# Designing a minibinder against an AraC family regulator

How does a small protein grip a surface where aromatic and aliphatic side chains lie among charges of both signs? Covering nonpolar groups can be rewarding, but burying a charge without a partner is costly. That is the problem posed by this site on an AraC family transcriptional regulator from Clostridium perfringens.

The target sequence, possibly a single domain of the protein: MVREIINYLKENYKEEISIDHICNHVAFSKYYTCRTFKKVTGQTILDYINHIRCINARNLILYNGYTISESAYKSGFNNLSYFSKTYKKYMGLLPSEEKNT

The starting binder, 66 residues with two helices: MSPEERRQEAILALLEAKQDLTDEIDALLDNAPELGLTDAQVERRGNALYSQISRIDRRIARLRAQ

Predicted starting complex, target first:
């Protein structure tokens, strides 16, 4: 189950993801799915999604020549302010600080 | 404040509310034994929180479509 969820997230994180779609995909209840996912990974499903989105955005910023805005939206973020806050949480610095080397 | 700026602030507020609900689920799962909650009580509370997240997701999608 957890590996199936991780594979689904890795294939779909650039799009909008809902907890309802994840639970329907794995055919388990919301409670069981989310408890098991956190027990195995150490993170909630939302936090896991945000983390992998930030990893992708960093790669786009550093190695693929995209702007910060392009990188955020291509990684599945909906809002630049939220992206910047979330990025700092996981990467330790703001996205703008990556390009100021 | 322009209509677009108001829309973006609404999306941000919804994303922050979603994160707060996610943190509540995390705390519920971590603290359920200490709180003396049965598995059924934890499931009921967790499902209610996920229902609120589902409503937030639909509202964000609607605002993005404007």
């Amino acid at each position: 189950m957890v590996r199936e969820i991780i594979n689904y997230l890795k294939e779909n994180y650039k799009e909008e993801i809902s907890i309802d779609h994840i639970c329907n995909h794995v055919a388990f209840s919301k409670y069981y799915t989310c408890r098991t996912f956190k027990k195995v990974t150490g993170q909630t499903i939302l936090d896991y999604i945000n983390h992998i989105r930030c990893i992708n955005a960093r790669n786009l910023i550093l190695y693929n020549g995209y702007t910060i805005s392009e990188s955020a939206y291509k990684s599945g973020f909906n809002n630049l302010s939220y992206f910047s806050k979330t990025y700092k949480k996981y990467m330790g610095l703001l996205p703008s600080e990556e390009k100021n080397t | 404040m322009s209509p677009e700026e108001r829309r973006q602030e609404a999306i941000l507020a919804l994303l922050e509310a979603k994160q707060d609900l996610t943190d509540e689920i995390d705390a519920l799962l971590d603290n359920a034994p200490e709180l003396g909650l049965t598995d059924a009580q934890v499931e009921r509370r967790g499902n209610a929180l996920y229902s609120q997240i589902s409503r937030i997701d639909r509202r964000i999608a609607r605002l993005r479509a404007q």

Nothing here has been measured: both the structures and the effects on binding come from computation. Each round makes one substitution in the parent sequence, the best design so far.

## The patch around the target's Asn78 and Tyr82

Round 1. What follows from changing isoleucine 60 to threonine in the binder's second helix?

Prediction: Binding is essentially unchanged, and the parent stays. Both side chains only graze the target's Asn78, so polarity probably matters little here.

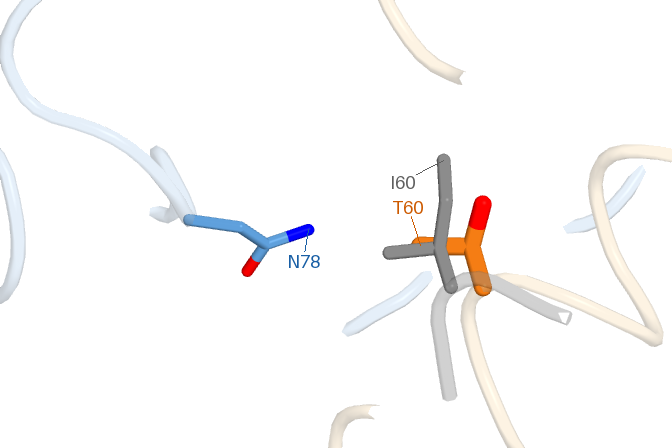
Isoleucine 60 to threonine near Asn78, with the old side chain gray, the new one orange and target residues blue. Each close-up shows one of several predicted models, with close polar atoms joined by dashes; only those that persist from model to model count as bonds in the text.

Round 2. What about leucine 15 to aspartate in the first helix?

Prediction: Computed binding goes down sharply, so leucine stays. Leu15 rests against the target's Tyr82, whereas the variant cannot be placed reliably on the target. A carboxylate is probably a poor replacement for hydrocarbon against that ring.

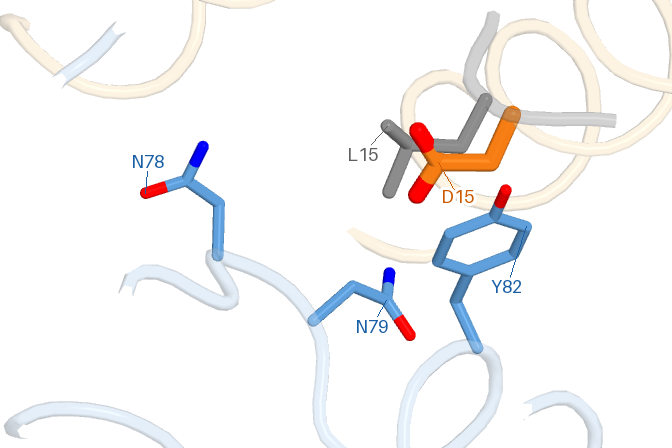
Leucine 15 to aspartate, with the target's Asn78, Asn79 and Tyr82.

Round 3. How does isoleucine 60 to valine fare?

Prediction: It is tolerated but not adopted. Valine also just brushes the target's Asn78. Elsewhere, binder Leu29 gains packing against target Lys38 and binder Ser54 a hydrogen bond to target Lys30, without evident benefit.

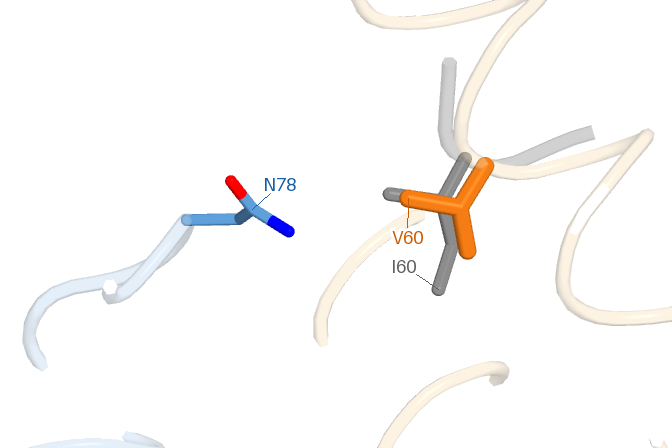
Isoleucine 60 to valine beside the target's Asn78.

## The middle of the interface

Round 4. What does threonine 22 to leucine do in the first helix?

Prediction: It is expected to weaken binding greatly and is dropped. Threonine fits against the target's Thr44 and Leu46; with leucine, no convincing complex emerges. The larger, nonpolar side chain may not fit this partly polar spot.

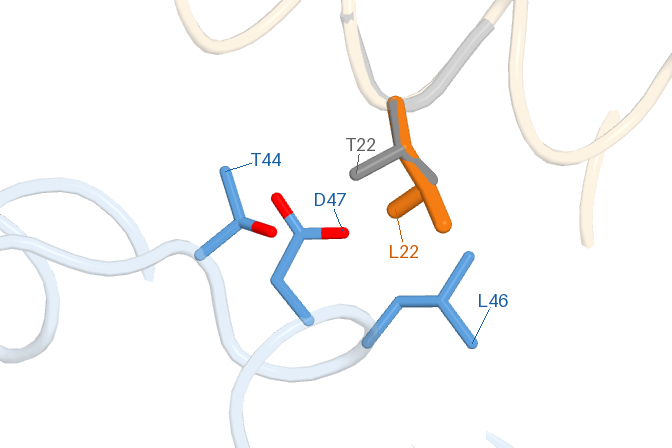
Threonine 22 to leucine, overlaid on the earlier pose, with the target's Thr44, Leu46 and Asp47.

Round 5. And tyrosine 50 to arginine in the second helix?

Prediction: Binding is greatly reduced, so the parent stands. Tyr50 lies against the target's Ile19, Lys30 and Cys34, while the arginine variant has no dependable binding position. A positive charge plausibly suits neither this largely nonpolar contact nor the neighboring lysine.

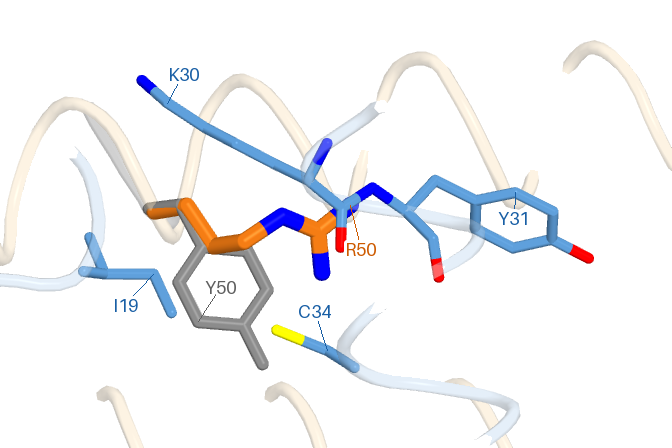
Tyrosine 50 to arginine, overlaid on the earlier pose, with the target's Ile19, Lys30, Tyr31 and Cys34.

Round 6. What comes of aspartate 26 to serine in the first helix?

Prediction: Computed binding goes up, and Ser26 enters the parent sequence. Aspartate packs against the target's Lys38 and Thr44 and forms a salt bridge with the lysine. Serine hydrogen-bonds to Lys38 instead, and binder Leu29 gains packing against it. Perhaps the aspartate's bulk or charge costs more than its salt bridge returns.

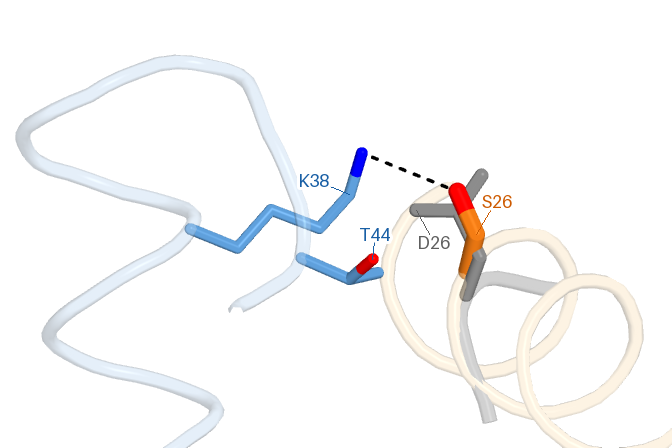
Aspartate 26 to serine, with the target's Lys38 and Thr44.

Round 7. What is the effect of threonine 22 to aspartate?

Prediction: It is expected to strengthen binding, and Asp22 is carried forward. Aspartate retains the packing against the target's Thr44 and Leu46 and adds a hydrogen bond to Thr44. That bond may outweigh both the like charge of the target's nearby Asp47 and a lost hydrogen bond from binder Asn47 to the backbone of target Tyr31.

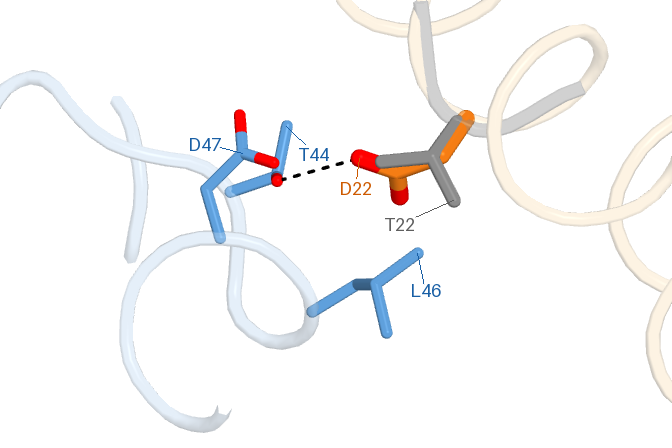
Threonine 22 to aspartate among the target's Thr44, Leu46 and Asp47.

## Polar contacts across the site

Round 8. What happens with glutamine 8 to alanine, early in the first helix?

Prediction: Binding is about the same, and Gln8 remains. The side-chain hydrogen bond to the target's Asn79 disappears while the backbone bond survives, suggesting that the side chain adds little.

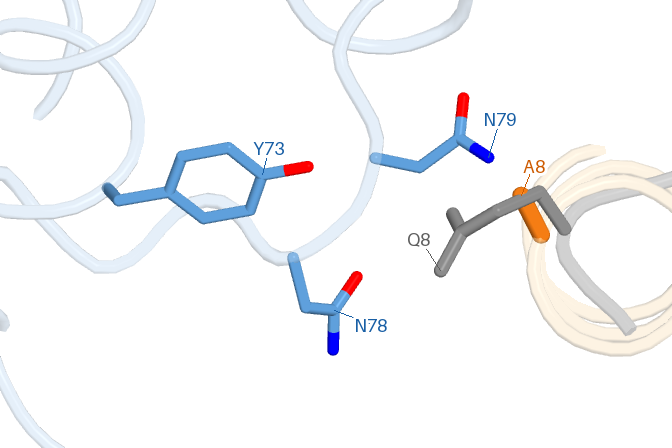
Glutamine 8 to alanine, with the target's Tyr73, Asn78 and Asn79.

Round 9. How about aspartate 39 to glutamine, at the start of the second helix?

Prediction: The change is neutral and is not kept. Aspartate skims the target's Tyr31, and glutamine skims Tyr31 and Arg35, probably too lightly to matter.

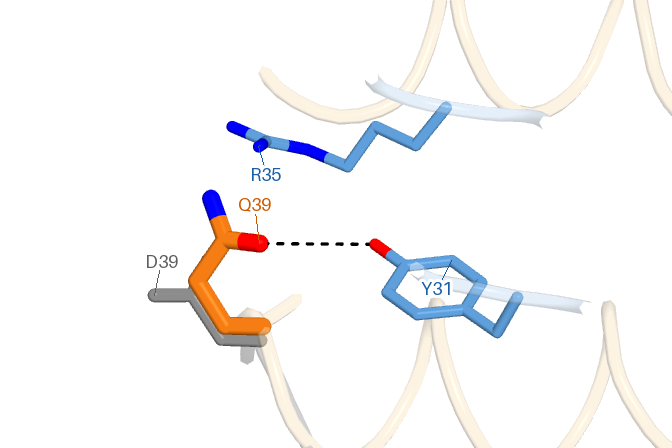
Aspartate 39 to glutamine near the target's Tyr31 and Arg35.

Round 10. Where does glutamate 16 to aspartate, in the first helix, lead?

Prediction: Computed binding holds steady, and the parent keeps glutamate. Either acid forms a salt bridge with the target's Lys85, whose flexibility may absorb the difference in length.

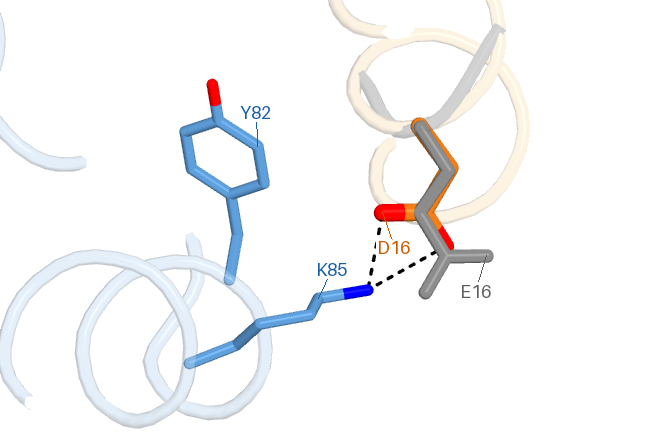
Glutamate 16 to aspartate, with the target's Tyr82 and Lys85.

Round 11. What does serine 26 to glycine bring?

Prediction: It is tolerated, though serine stays. The hydrogen bond to the target's Lys38 gives way to faint contact with Lys38 and Thr44, and binder Asp57 loses its packing against target Ser18. The gain in round 6 therefore seems to owe more to removing aspartate than to serine's bond.

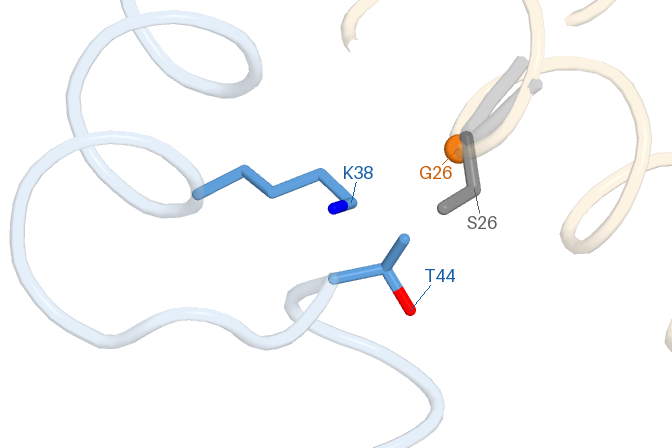
Serine 26 to glycine beside the target's Lys38 and Thr44.

## The face around the target's Lys30, Tyr31 and Cys34

Round 12. What about serine 54 to glycine in the second helix?

Prediction: Binding hardly moves, and Ser54 is retained. Its hydrogen bonds to the target's Asp20 and Lys30 vanish, as does binder Asp57's contact with target Ser18. Water may serve these polar groups about as well.

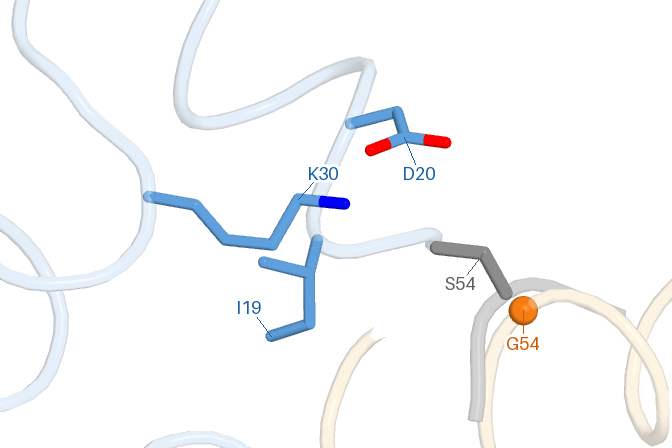
Serine 54 to glycine, with the target's Ile19, Asp20 and Lys30.

Round 13. How does tyrosine 50 to leucine compare?

Prediction: Binding is improved, and Leu50 joins the parent sequence. In this parent, tyrosine packs against the target's Lys30, Tyr31 and Cys34, and leucine does too, so the contacts alone do not explain the gain. A compact, wholly nonpolar side chain may simply fit better.

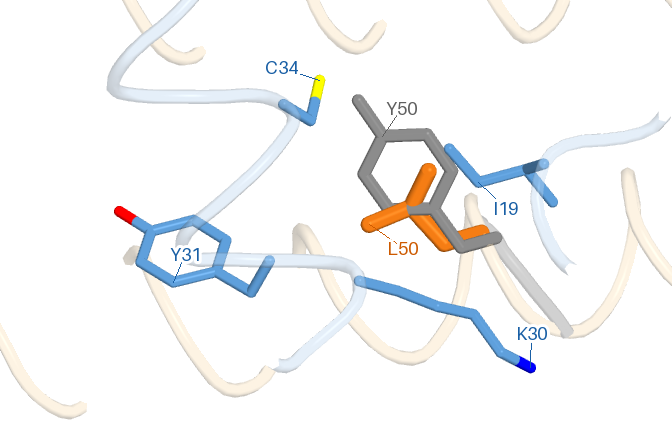
Tyrosine 50 to leucine, with the target's Ile19, Lys30, Tyr31 and Cys34.

Round 14. What follows from glutamate 43 to arginine in the second helix?

Prediction: Binding is effectively unchanged, so Glu43 stays. Both residues lean on the target's Tyr31, presumably through their hydrocarbon portions, whatever the charge at the tip.

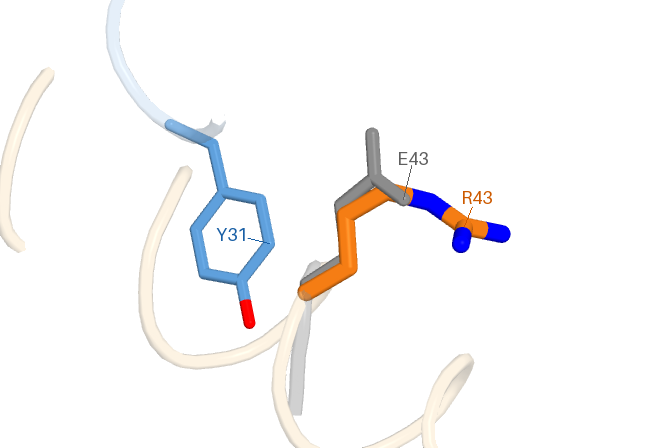
Glutamate 43 to arginine against the target's Tyr31.

Round 15. And isoleucine 25 to arginine in the first helix?

Prediction: It is severely damaging and is discarded. Isoleucine only grazes the target's Cys34; arginine grazes Cys34, Arg35 and Thr44, while binder Val42 loses its packing against target Tyr31. Repulsion from Arg35 or disturbed packing between the binder's helices could be responsible.

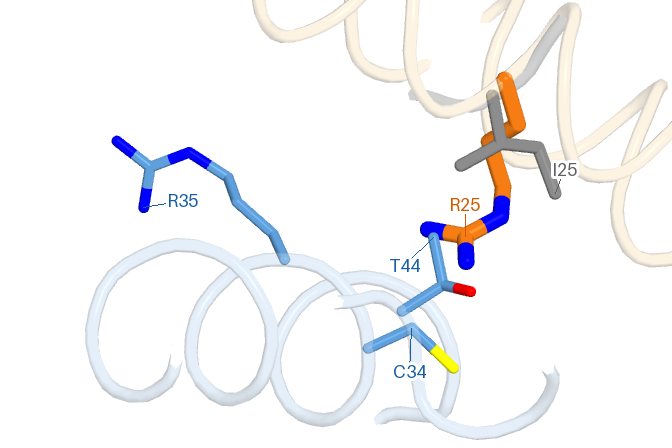
Isoleucine 25 to arginine, with the target's Cys34, Arg35 and Thr44.

## Binder positions 55 and 22

Round 16. What does arginine 55 to valine do in the second helix?

Prediction: Computed binding stays level, and the parent is unaltered. Neither residue makes lasting contact with the target, which likely explains the indifference.

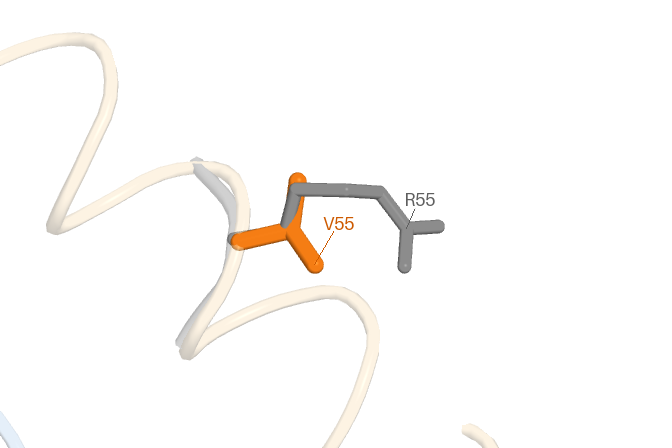
Arginine 55 to valine, with no target residue near enough to draw.

Round 17. What results from aspartate 22 to glutamate?

Prediction: The variant is inferior by the score, so Asp22 remains. Glutamate keeps the hydrogen bond to the target's Thr44 and the packing against Leu46, and no longer sits close to Asp47, but it loses the packing against Thr44. Its extra length probably loosens the fit.

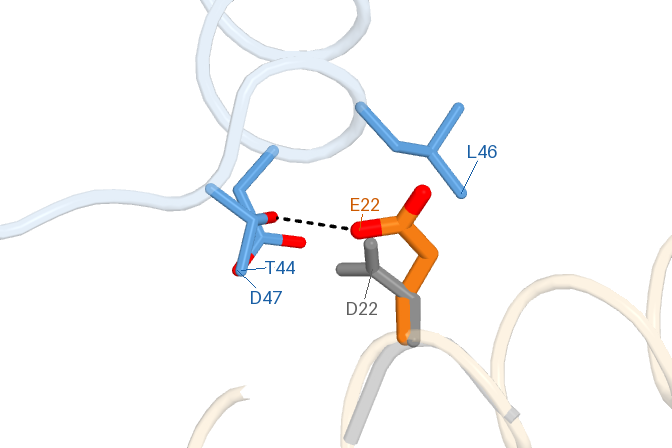
Aspartate 22 to glutamate, with the target's Thr44, Leu46 and Asp47.

## What the target asks of a binder

The best design combines aspartate 26 to serine, threonine 22 to aspartate and tyrosine 50 to leucine. It is predicted to bind far better than the starting design, with a confidently modelled interface.

Its sequence: MSPEERRQEAILALLEAKQDLDDEISALLDNAPELGLTDAQVERRGNALLSQISRIDRRIARLRAQ

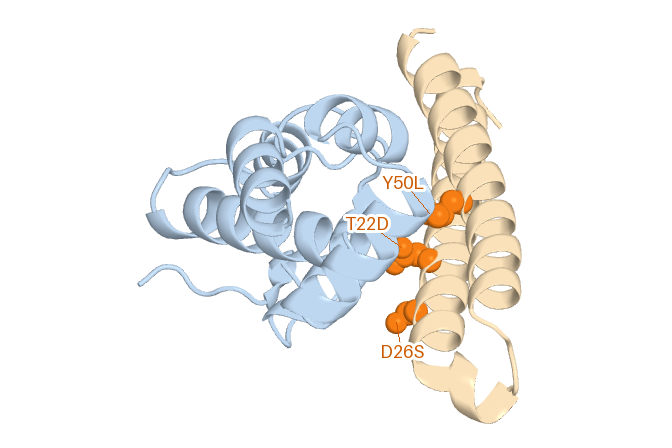
The final complex, with the target pale blue, the binder pale orange and side chains that differ from the start as orange spheres.

The predictions favor nonpolar side chains at binder position 15, against the target's Tyr82, and at 50, where leucine suits Lys30, Tyr31 and Cys34. Position 22 prefers a short polar residue, best of all aspartate, that both packs against and hydrogen-bonds to the target's Thr44. Position 26, beside the target's Lys38, does well with serine or glycine.

Binder positions 8, 16, 39, 43, 54, 55 and 60 accept the substitutions tried. Binder Leu12, Gln19, Asp30, Arg58 and Arg64 also contact the target, but their importance is untested.

The predictions argue against aspartate at binder positions 15 and 26, arginine at 25 and 50, and the larger leucine or glutamate at 22. Overall, they favor close fit and well-placed nonpolar surface over simply collecting polar bonds.